# Interface variants of a minibinder against the protease homolog ARB_00849

The target was probable neutral protease 2 homolog ARB_00849 from *Arthroderma benhamiae*. Its binding site comprised an exposed strand, the surrounding loops, and helices bearing histidine and acidic side chains.

Target sequence: TNIDTSSCTQGQLDALEGALYNSAALAQAAAEAAPSNLNTVAEFFKSTSSSTVNTIVSRLQSVASESSYVDYGSTTYYCTDSMNGCSPGVLAYTLPDQNLIFNCPIYYSDLPALAQSCYEQDQATTTLHEMTHNSAVVSPFCDDLGYGYEDATSLSAAQAIQNADSYALFANGKLILHLHEKSGF

Starting sequence of the 91-residue binder: LPRWVYVDLGSRAALKAAIREVKAARSPFEALARLDGEADGASLQLFRDERYMRVSVSYTDEDGRRFLIEFRARYSEEAFRNVLQRLLNLI

Here is the predicted structure of the unmutated complex.
């Protein structure tokens, strides 16, 4: 991910770099866990076929790679607003087909770095979700077909594989709690 | 407001017109829920939970390039009205 540091305060830069690190860790852990957690794969993606598992793993690995390094890849991430999309109440906005992400002031003040409860919003899973919209990271790139646990887990297999939030929720749910217990992460 | 609202709109121009109408309403959420769309070509969507919402638009430009713009915001009519104004500026 390429960070436009010219508009970042040090605190904003630290938070964004932390979100990228945590997003990469979540995506990599989810990719590693998927082949041995087929019940969870079925819950979110409605298929446990080798094709489905391989697709999920490949996409999560691609997100992890994009998020692991600064000055790398195809995403451009702004700490603040260079296209005048921010206003009161706005956390962030993106132009996924142009691989652009913009955080707003309340992204830093309203969202925790990592949520304490499953399926709640945080900085890390917000970043993971947006990376799946990046056409250079995920092909074909994801759409927004369902949001939150109930809507995302109600999608068909064809819909779920193309749903951005399905990947974020899969990475953030029981897999985060499980990985914390196993790795001490 | 339902947890998912999706409206098909025929074009970029129709999308802009719909956003102006919903933004101008006394209750933008009620106006969105009643918005009448008929044709493919562009879309306006809102997903929400109890605290936050995602507002997404899609359209195709004159060159055939697809655009998707997504806002994340607090789930409130004030924030929604602000998002709608920013979308008008971006599309």
């Amino acid at each position: 991910t390429n960070i436009d540091t010219s508009s970042c305060t040090q605190g904003q830069l630290d938070a964004l770099e932390g979100a990228l690190y945590n997003s990469a860790a979540l995506a990599q852990a989810a990719a590693e866990a998927a082949p041995s957690n087929l019940n969870t794969v079925a819950e979110f993606f409605k298929s446990t076929s080798s094709s489905t598992v391989n697709t999920i793993v490949s996409r999560l690995q691609s997100v992890a790679s994009e998020s692991s390094y600064v000055d790398y890849g195809s995403t451009t991430y702004y700490c603040t607003d260079s296209m005048n999309g921010c206003s009161p109440g706005v956390l962030a906005y993106t132009l996924p087909d142009q691989n652009l992400i913009f955080n707003c002031p309340i992204y830093y003040s309203d969202l925790p770095a990592l949520a304490q409860s499953c399926y709640e919003q945080d900085q890390a899973t917000t970043t993971l979700h947006e990376m799946t919209h990046n056409s250079a990271v995920v092909s074909p790139f994801c759409d927004d077909l369902g949001y939150g646990y109930e809507d995302a887990t109600s999608l068909s297999a064809a819909q779920a594989i193309q749903n951005a939030d399905s990947y974020a929720l899969f990475a953030n749910g029981k897999l985060i709690l499980h990985l914390h217990e196993k790795s001490g992460f | 407001l339902p947890r998912w609202v999706y409206v098909d709109l025929g074009s970029r121009a129709a999308l802009k017109a719909a956003i102006r109408e919903v933004k101008a309403a006394r209750s933008p959420f009620e106006a969105l829920a009643r918005l009448d769309g008929e044709a493919d070509g562009a879309s306006l969507q809102l997903f929400r939970d109890e605290r936050y919402m995602r507002v997404s638009v899609s359209y195709t430009d004159e060159d055939g390039r697809r655009f998707l713009i997504e806002f994340r915001a607090r789930y409130s009519e004030e924030a929604f009205r602000n998002v709608l104004q920013r979308l008008l500026n971006l599309i």

All structures and binding outcomes described here came from computational prediction, and none was measured. The binder's fourth strand paired backbone to backbone with target G89, L91, A92 and T94. Its second and third strands approached target Y147, and its third helix lay against the target loop from G85 to G89. Each variant was built on, and compared with, the best design up to that point, called the parent sequence.

## The loops flanking the site

The first variant combined F to V at position 47 with D to G at position 49. Binder F47 had rested against target Y147, and D49 had grazed target Q121. Versus the parent sequence, the variant was predicted to bind worse. V47 reached target D144, G146 and Y147, but binder R66 and R72 lost their salt bridges. Those losses may have contributed, although neither mutation was isolated.

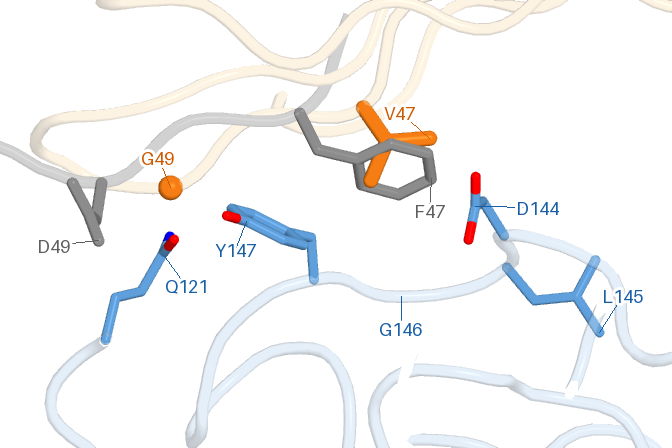
F to V at position 47 and D to G at position 49, with old side chains in gray, new ones in orange, and target residues including Q121, D144 and Y147 in blue. Dashes in these pictures mark polar contacts in a single prediction; a bond that most other predictions lack is treated as absent in the text.

In the third helix, A to H at position 79 was paired with R to Q at position 86. Binder A79 had sat against target G89, while R86 had touched target G85 and hydrogen-bonded to the C86 backbone. Predicted binding after these mutations was weaker. H79 bonded to the backbone of target P88, but Q86 kept only the G85 contact, and binder R54 lost its salt bridge to target E130. The bulkier histidine may have shifted the binder against the loop.

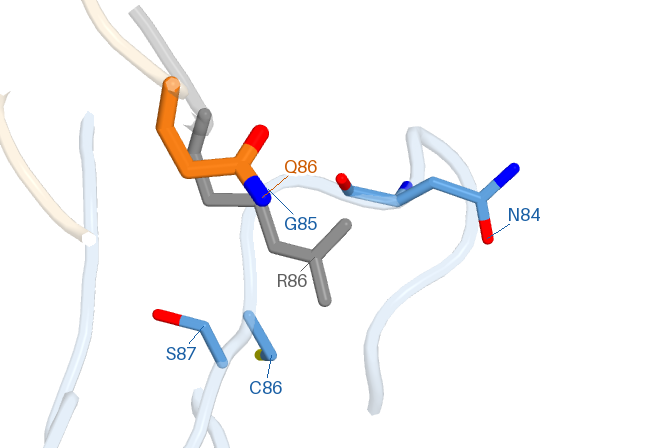
R to Q at position 86, beside target N84, G85, C86 and S87.

## The paired strand and its neighbors

One variant joined F to V at position 47, E to R at position 70, R to M at position 72 and L to M at position 90. Binder F47 had contacted target Y147, E70 had paired with target T94, R72 had formed a salt bridge with target E130, and L90 had brushed target M83. The computed effect on binding was strongly unfavorable. The binder could no longer be placed reliably, so no contacts were available to explain the loss.

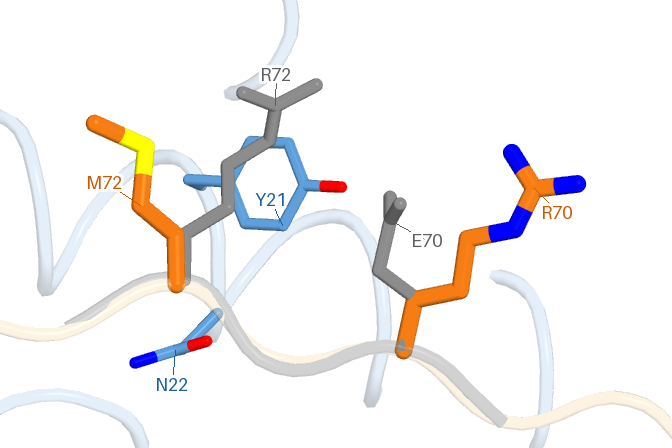
R to M at position 72 and E to R at position 70, with the old binder overlaid on the new pose and target Y21 and N22 drawn.

F to E at position 47 was combined with R to L at position 72. Binder F47 had leaned on target Y147, and R72 on target L91, T126 and E130. What the pair did to predicted binding was leave it about as it was, and neither was kept. L72 preserved the strand pairing and the L91 contact, suggesting that the arginine's charge was dispensable. E47 bonded to the backbone of target G146 and Y147, a gain perhaps offset by repulsion from target D144.

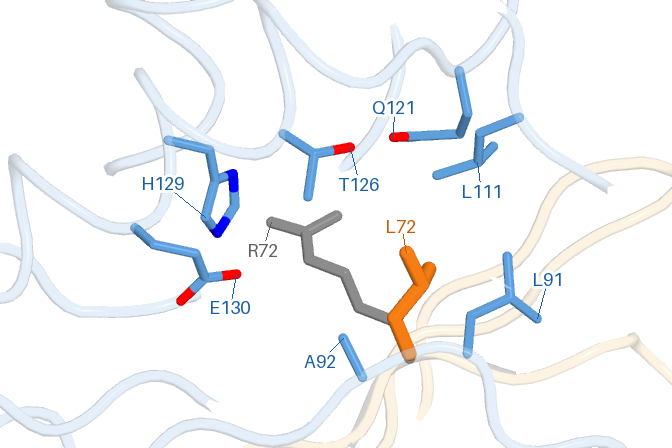
R to L at position 72, among target residues including L91, A92, T126 and E130.

Another variant carried R to T at position 54, L to V at position 68, R to Y at position 72 and A to Y at position 73. Binder R54 and R72 had both formed salt bridges with target E130, L68 had touched target P96 and H133, and A73 had touched target V90. Once these mutations were in the sequence, expected affinity was far lower. No dependable binding arrangement emerged. Adjacent tyrosines may have crowded the paired strand, but the cause could not be assigned.

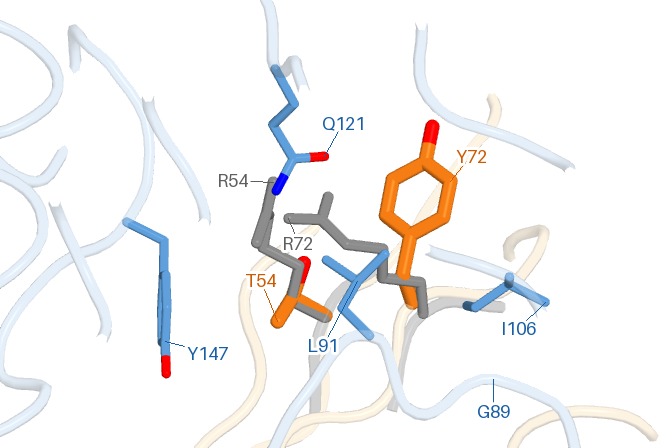
R to Y at position 72 and R to T at position 54, with the old binder overlaid on the new pose near target G89, L91, I106, Q121 and Y147.

E to S at position 70 came with R to S at position 86. Binder E70 had held its negative charge near target E130 and D144, and R86 had bonded to the backbone of target C86. Versus the parent sequence, this variant was predicted to bind slightly better, and it became the new parent. S70 retained the pairing with target T94, while S86 bonded to the backbone of target G85. Relief of charge repulsion was plausible, though either mutation could have supplied the gain.

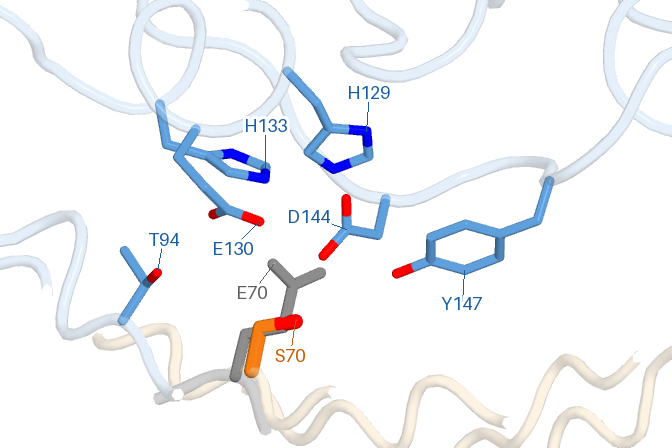
E to S at position 70, near target T94, H129, E130, H133 and D144.

R to M at position 72 was then made alone. In this parent, R72 had contacted target L91 and T126 and hydrogen-bonded to Q121, with no salt bridge to E130. Modelled binding after the mutation was slightly stronger, and it was carried forward. M72 kept the backbone pairing and lay against target L91, L111 and Q121. A flexible, nonpolar side chain probably suited those leucines, which also suggested that methionine alone had not caused the earlier large loss.

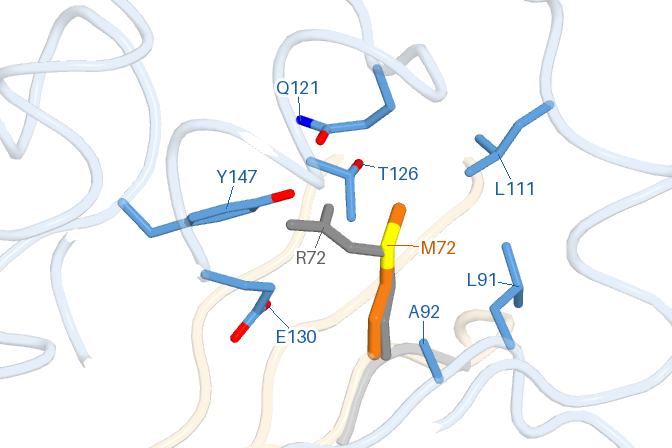
R to M at position 72, with target residues including L91, L111, Q121 and E130.

The next variant combined F to V at position 47, F to R at position 67, S to E at position 70 and S to K at position 86. Binder F47 had covered target D144 through Y147, and F67 had only skimmed target D97. S70 had hydrogen-bonded to target D144, and S86 to the backbone of target G85. The predicted effect on binding was favorable, and all four mutations entered the parent sequence.

R67 formed a salt bridge with target D97, while K86 bonded to target N84 and the C86 backbone. E70 again lay near the target's acidic residues but bonded to its H133, and binder W4 gained contacts with target D144 and L145. The added polar interactions may have outweighed any repulsion, although no single mutation could be credited.

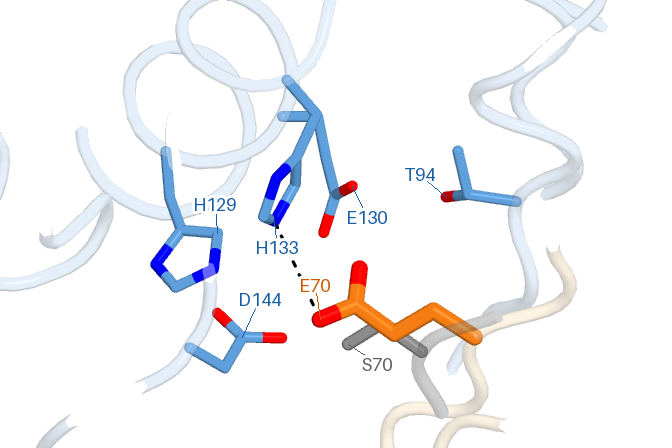
S to E at position 70, beside target T94, H129, E130, H133 and D144.

I to F at position 69 altered a residue that had rested on target L95. What this did to computed binding was leave it essentially as it was, so isoleucine stayed. F69 touched the same leucine, and the larger ring apparently added little.

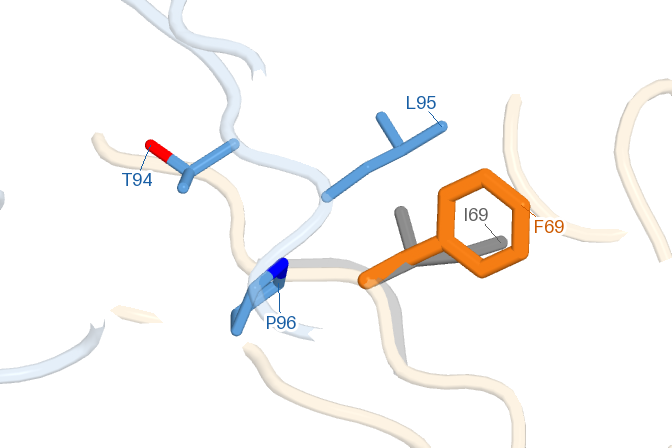
I to F at position 69, next to target T94, L95 and P96.

## The rim of the interface

W to H at position 4 changed a first-strand residue that had contacted target L145 and bonded to the D144 backbone. Once histidine was in the sequence, predicted affinity was about unchanged, and the parent was retained. H4 still touched L145 and now bonded to its backbone, so the smaller ring seemed able to fill the same role.

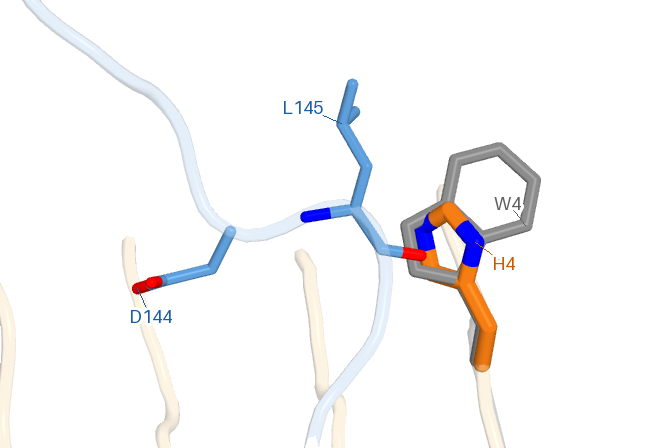
W to H at position 4, beside target D144 and L145.

A broader variant joined D to G at position 49, L to V at position 68, R to L at position 74 and K to R at position 86. Binder D49 had touched target Y147, and L68 had touched target P96, D97 and F141. R74 had formed a salt bridge with target D110, and K86 had bonded to target N84 and C86. Versus the parent sequence, the variant was predicted to bind about equally well and was not adopted.

V68 and L74 kept their backbone hydrogen bonds, while R86 held target C86 but not N84. L74 also reached target L91, and binder R51 and Y52 engaged target D110, possibly compensating for the lost salt bridge.

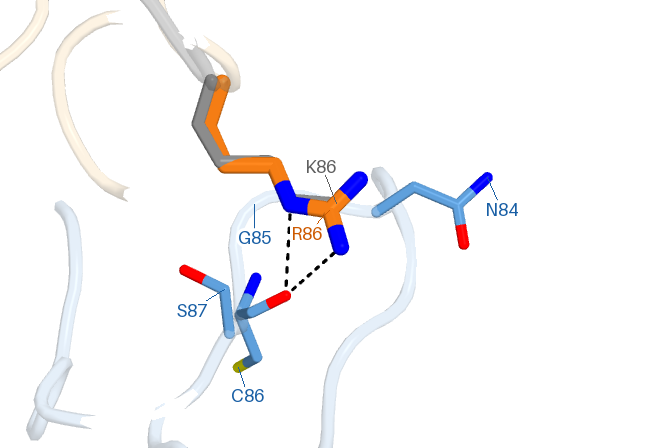
K to R at position 86, along target N84, G85, C86 and S87.

D to E at position 49 was paired with A to H at position 79. The original residues had lain against target Y147 and G89, respectively. Computed binding after these mutations was much weaker. The binder adopted a different pose in which neither new residue held a stable contact. Both variants containing H79 had thus lost ground, suggesting limited room beside target G89, although histidine was never tested there alone.

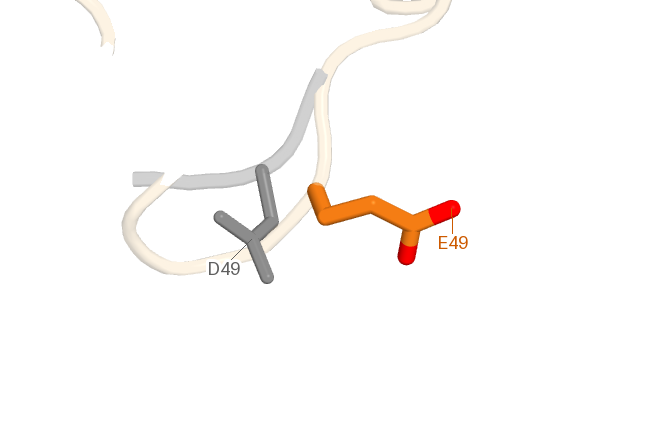
D to E at position 49, with the old binder overlaid on the new pose and no target residue close enough to draw.

W to H at position 4 was next combined with D to G at position 49. Binder W4 had contacted target D144 and L145, and D49 had contacted target Y147. The pair had no appreciable effect on predicted binding and was not kept. H4 behaved as it had alone, while G49 scarcely reached Y147. Binder Y52 gained contact with that tyrosine, perhaps making the aspartate unnecessary.

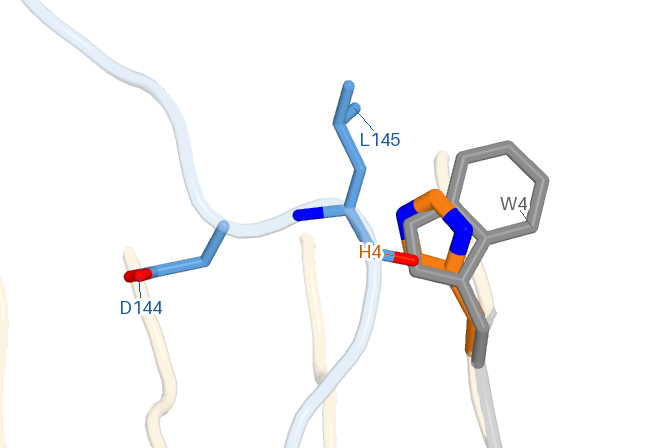
W to H at position 4, with target D144 and L145 drawn.

## The histidine cluster and the helix contact

W to H at position 4, L to V at position 46, E to H at position 70 and K to R at position 86 were introduced together. Binder W4 had touched target L145, whereas L46 had made no lasting target contact. E70 had bonded to target H133, and K86 to target N84 and C86. What the set did to modelled binding was weaken it. H70 kept the strand pairing but bonded to target D144 instead of H133, and R86 lost the N84 bonds. H4 and R86 had been tolerated before, which cast suspicion on H70 or V46 without separating them.

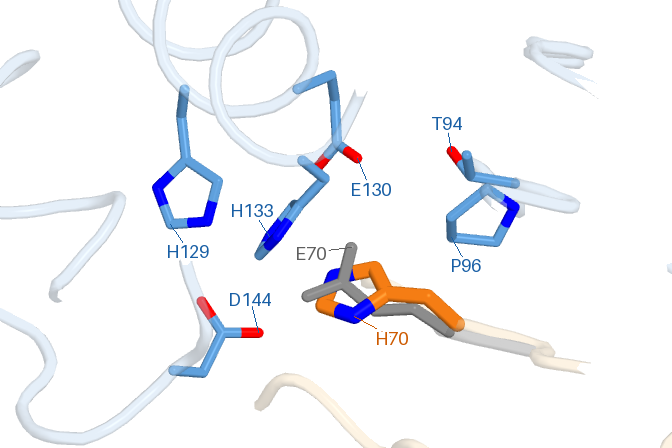
E to H at position 70, among target residues including T94, H129, H133 and D144.

W to H at position 4 and D to G at position 49 were also combined with E to S at position 70 and K to A at position 86. The replaced residues had engaged target L145, Y147, H133 and N84, respectively. Once these mutations were in the sequence, expected affinity was roughly unchanged, and the parent stood. S70 bonded to target D144, and A86 touched only target G85. The bonds to H133 and N84 therefore appeared dispensable in this setting, and their loss was unlikely to explain the preceding result by itself.

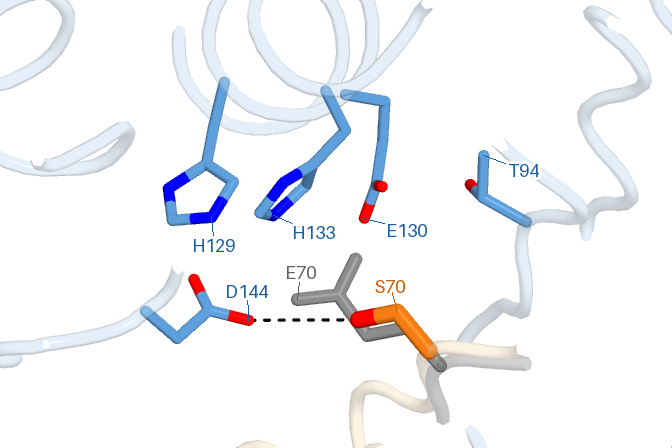
E to S at position 70, surrounded by target T94, H129, E130, H133 and D144.

## The interface as a whole

The best design differed from the start by F to V at position 47, F to R at position 67, R to M at position 72 and R to K at position 86. It was predicted to bind far better than the starting design, with a confidently modelled interface.

Final sequence: LPRWVYVDLGSRAALKAAIREVKAARSPFEALARLDGEADGASLQLVRDERYMRVSVSYTDEDGRRRLIEFMARYSEEAFRNVLQKLLNLI

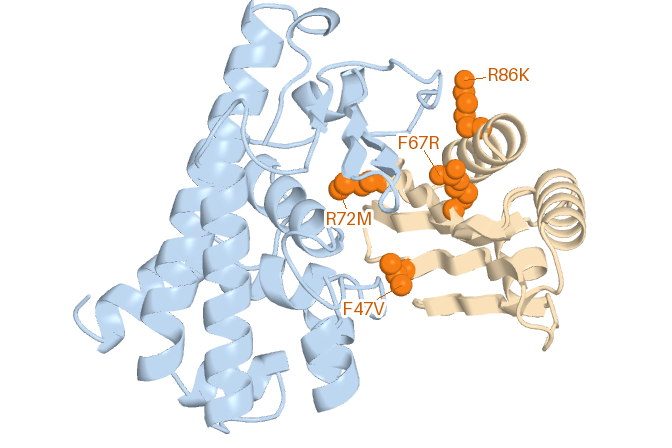
The final complex, with the target in pale blue, the binder in pale orange and side chains that differ from the start as orange spheres.

The predictions favored a binder whose positions 70, 72 and 74 paired through the backbone with the target stretch from G89 to T94, supported by nonpolar side chains at 68, 69, 71 and 73. Methionine at 72, beside target L91, gave the only gain traced to a single mutation, and it was slight. Position 70 accepted glutamate or serine. The favored design also placed arginines at 54, 67 and 74 opposite target E130, D97 and D110, although leucine served at 74 when other residues engaged D110. Lysine at 86 bonded to the target's N84 loop but appeared replaceable, as did binder W4 and I69.

The predictions disfavored variants with histidine at 79, arginine or histidine at 70, or tyrosines at 72 and 73 together with loss of R54. Each of these was seen only alongside other mutations. The best-supported choice was therefore to preserve the strand pairing, keep positions 73 and 79 small, and face the target's acidic residues with basic side chains from around that paired core.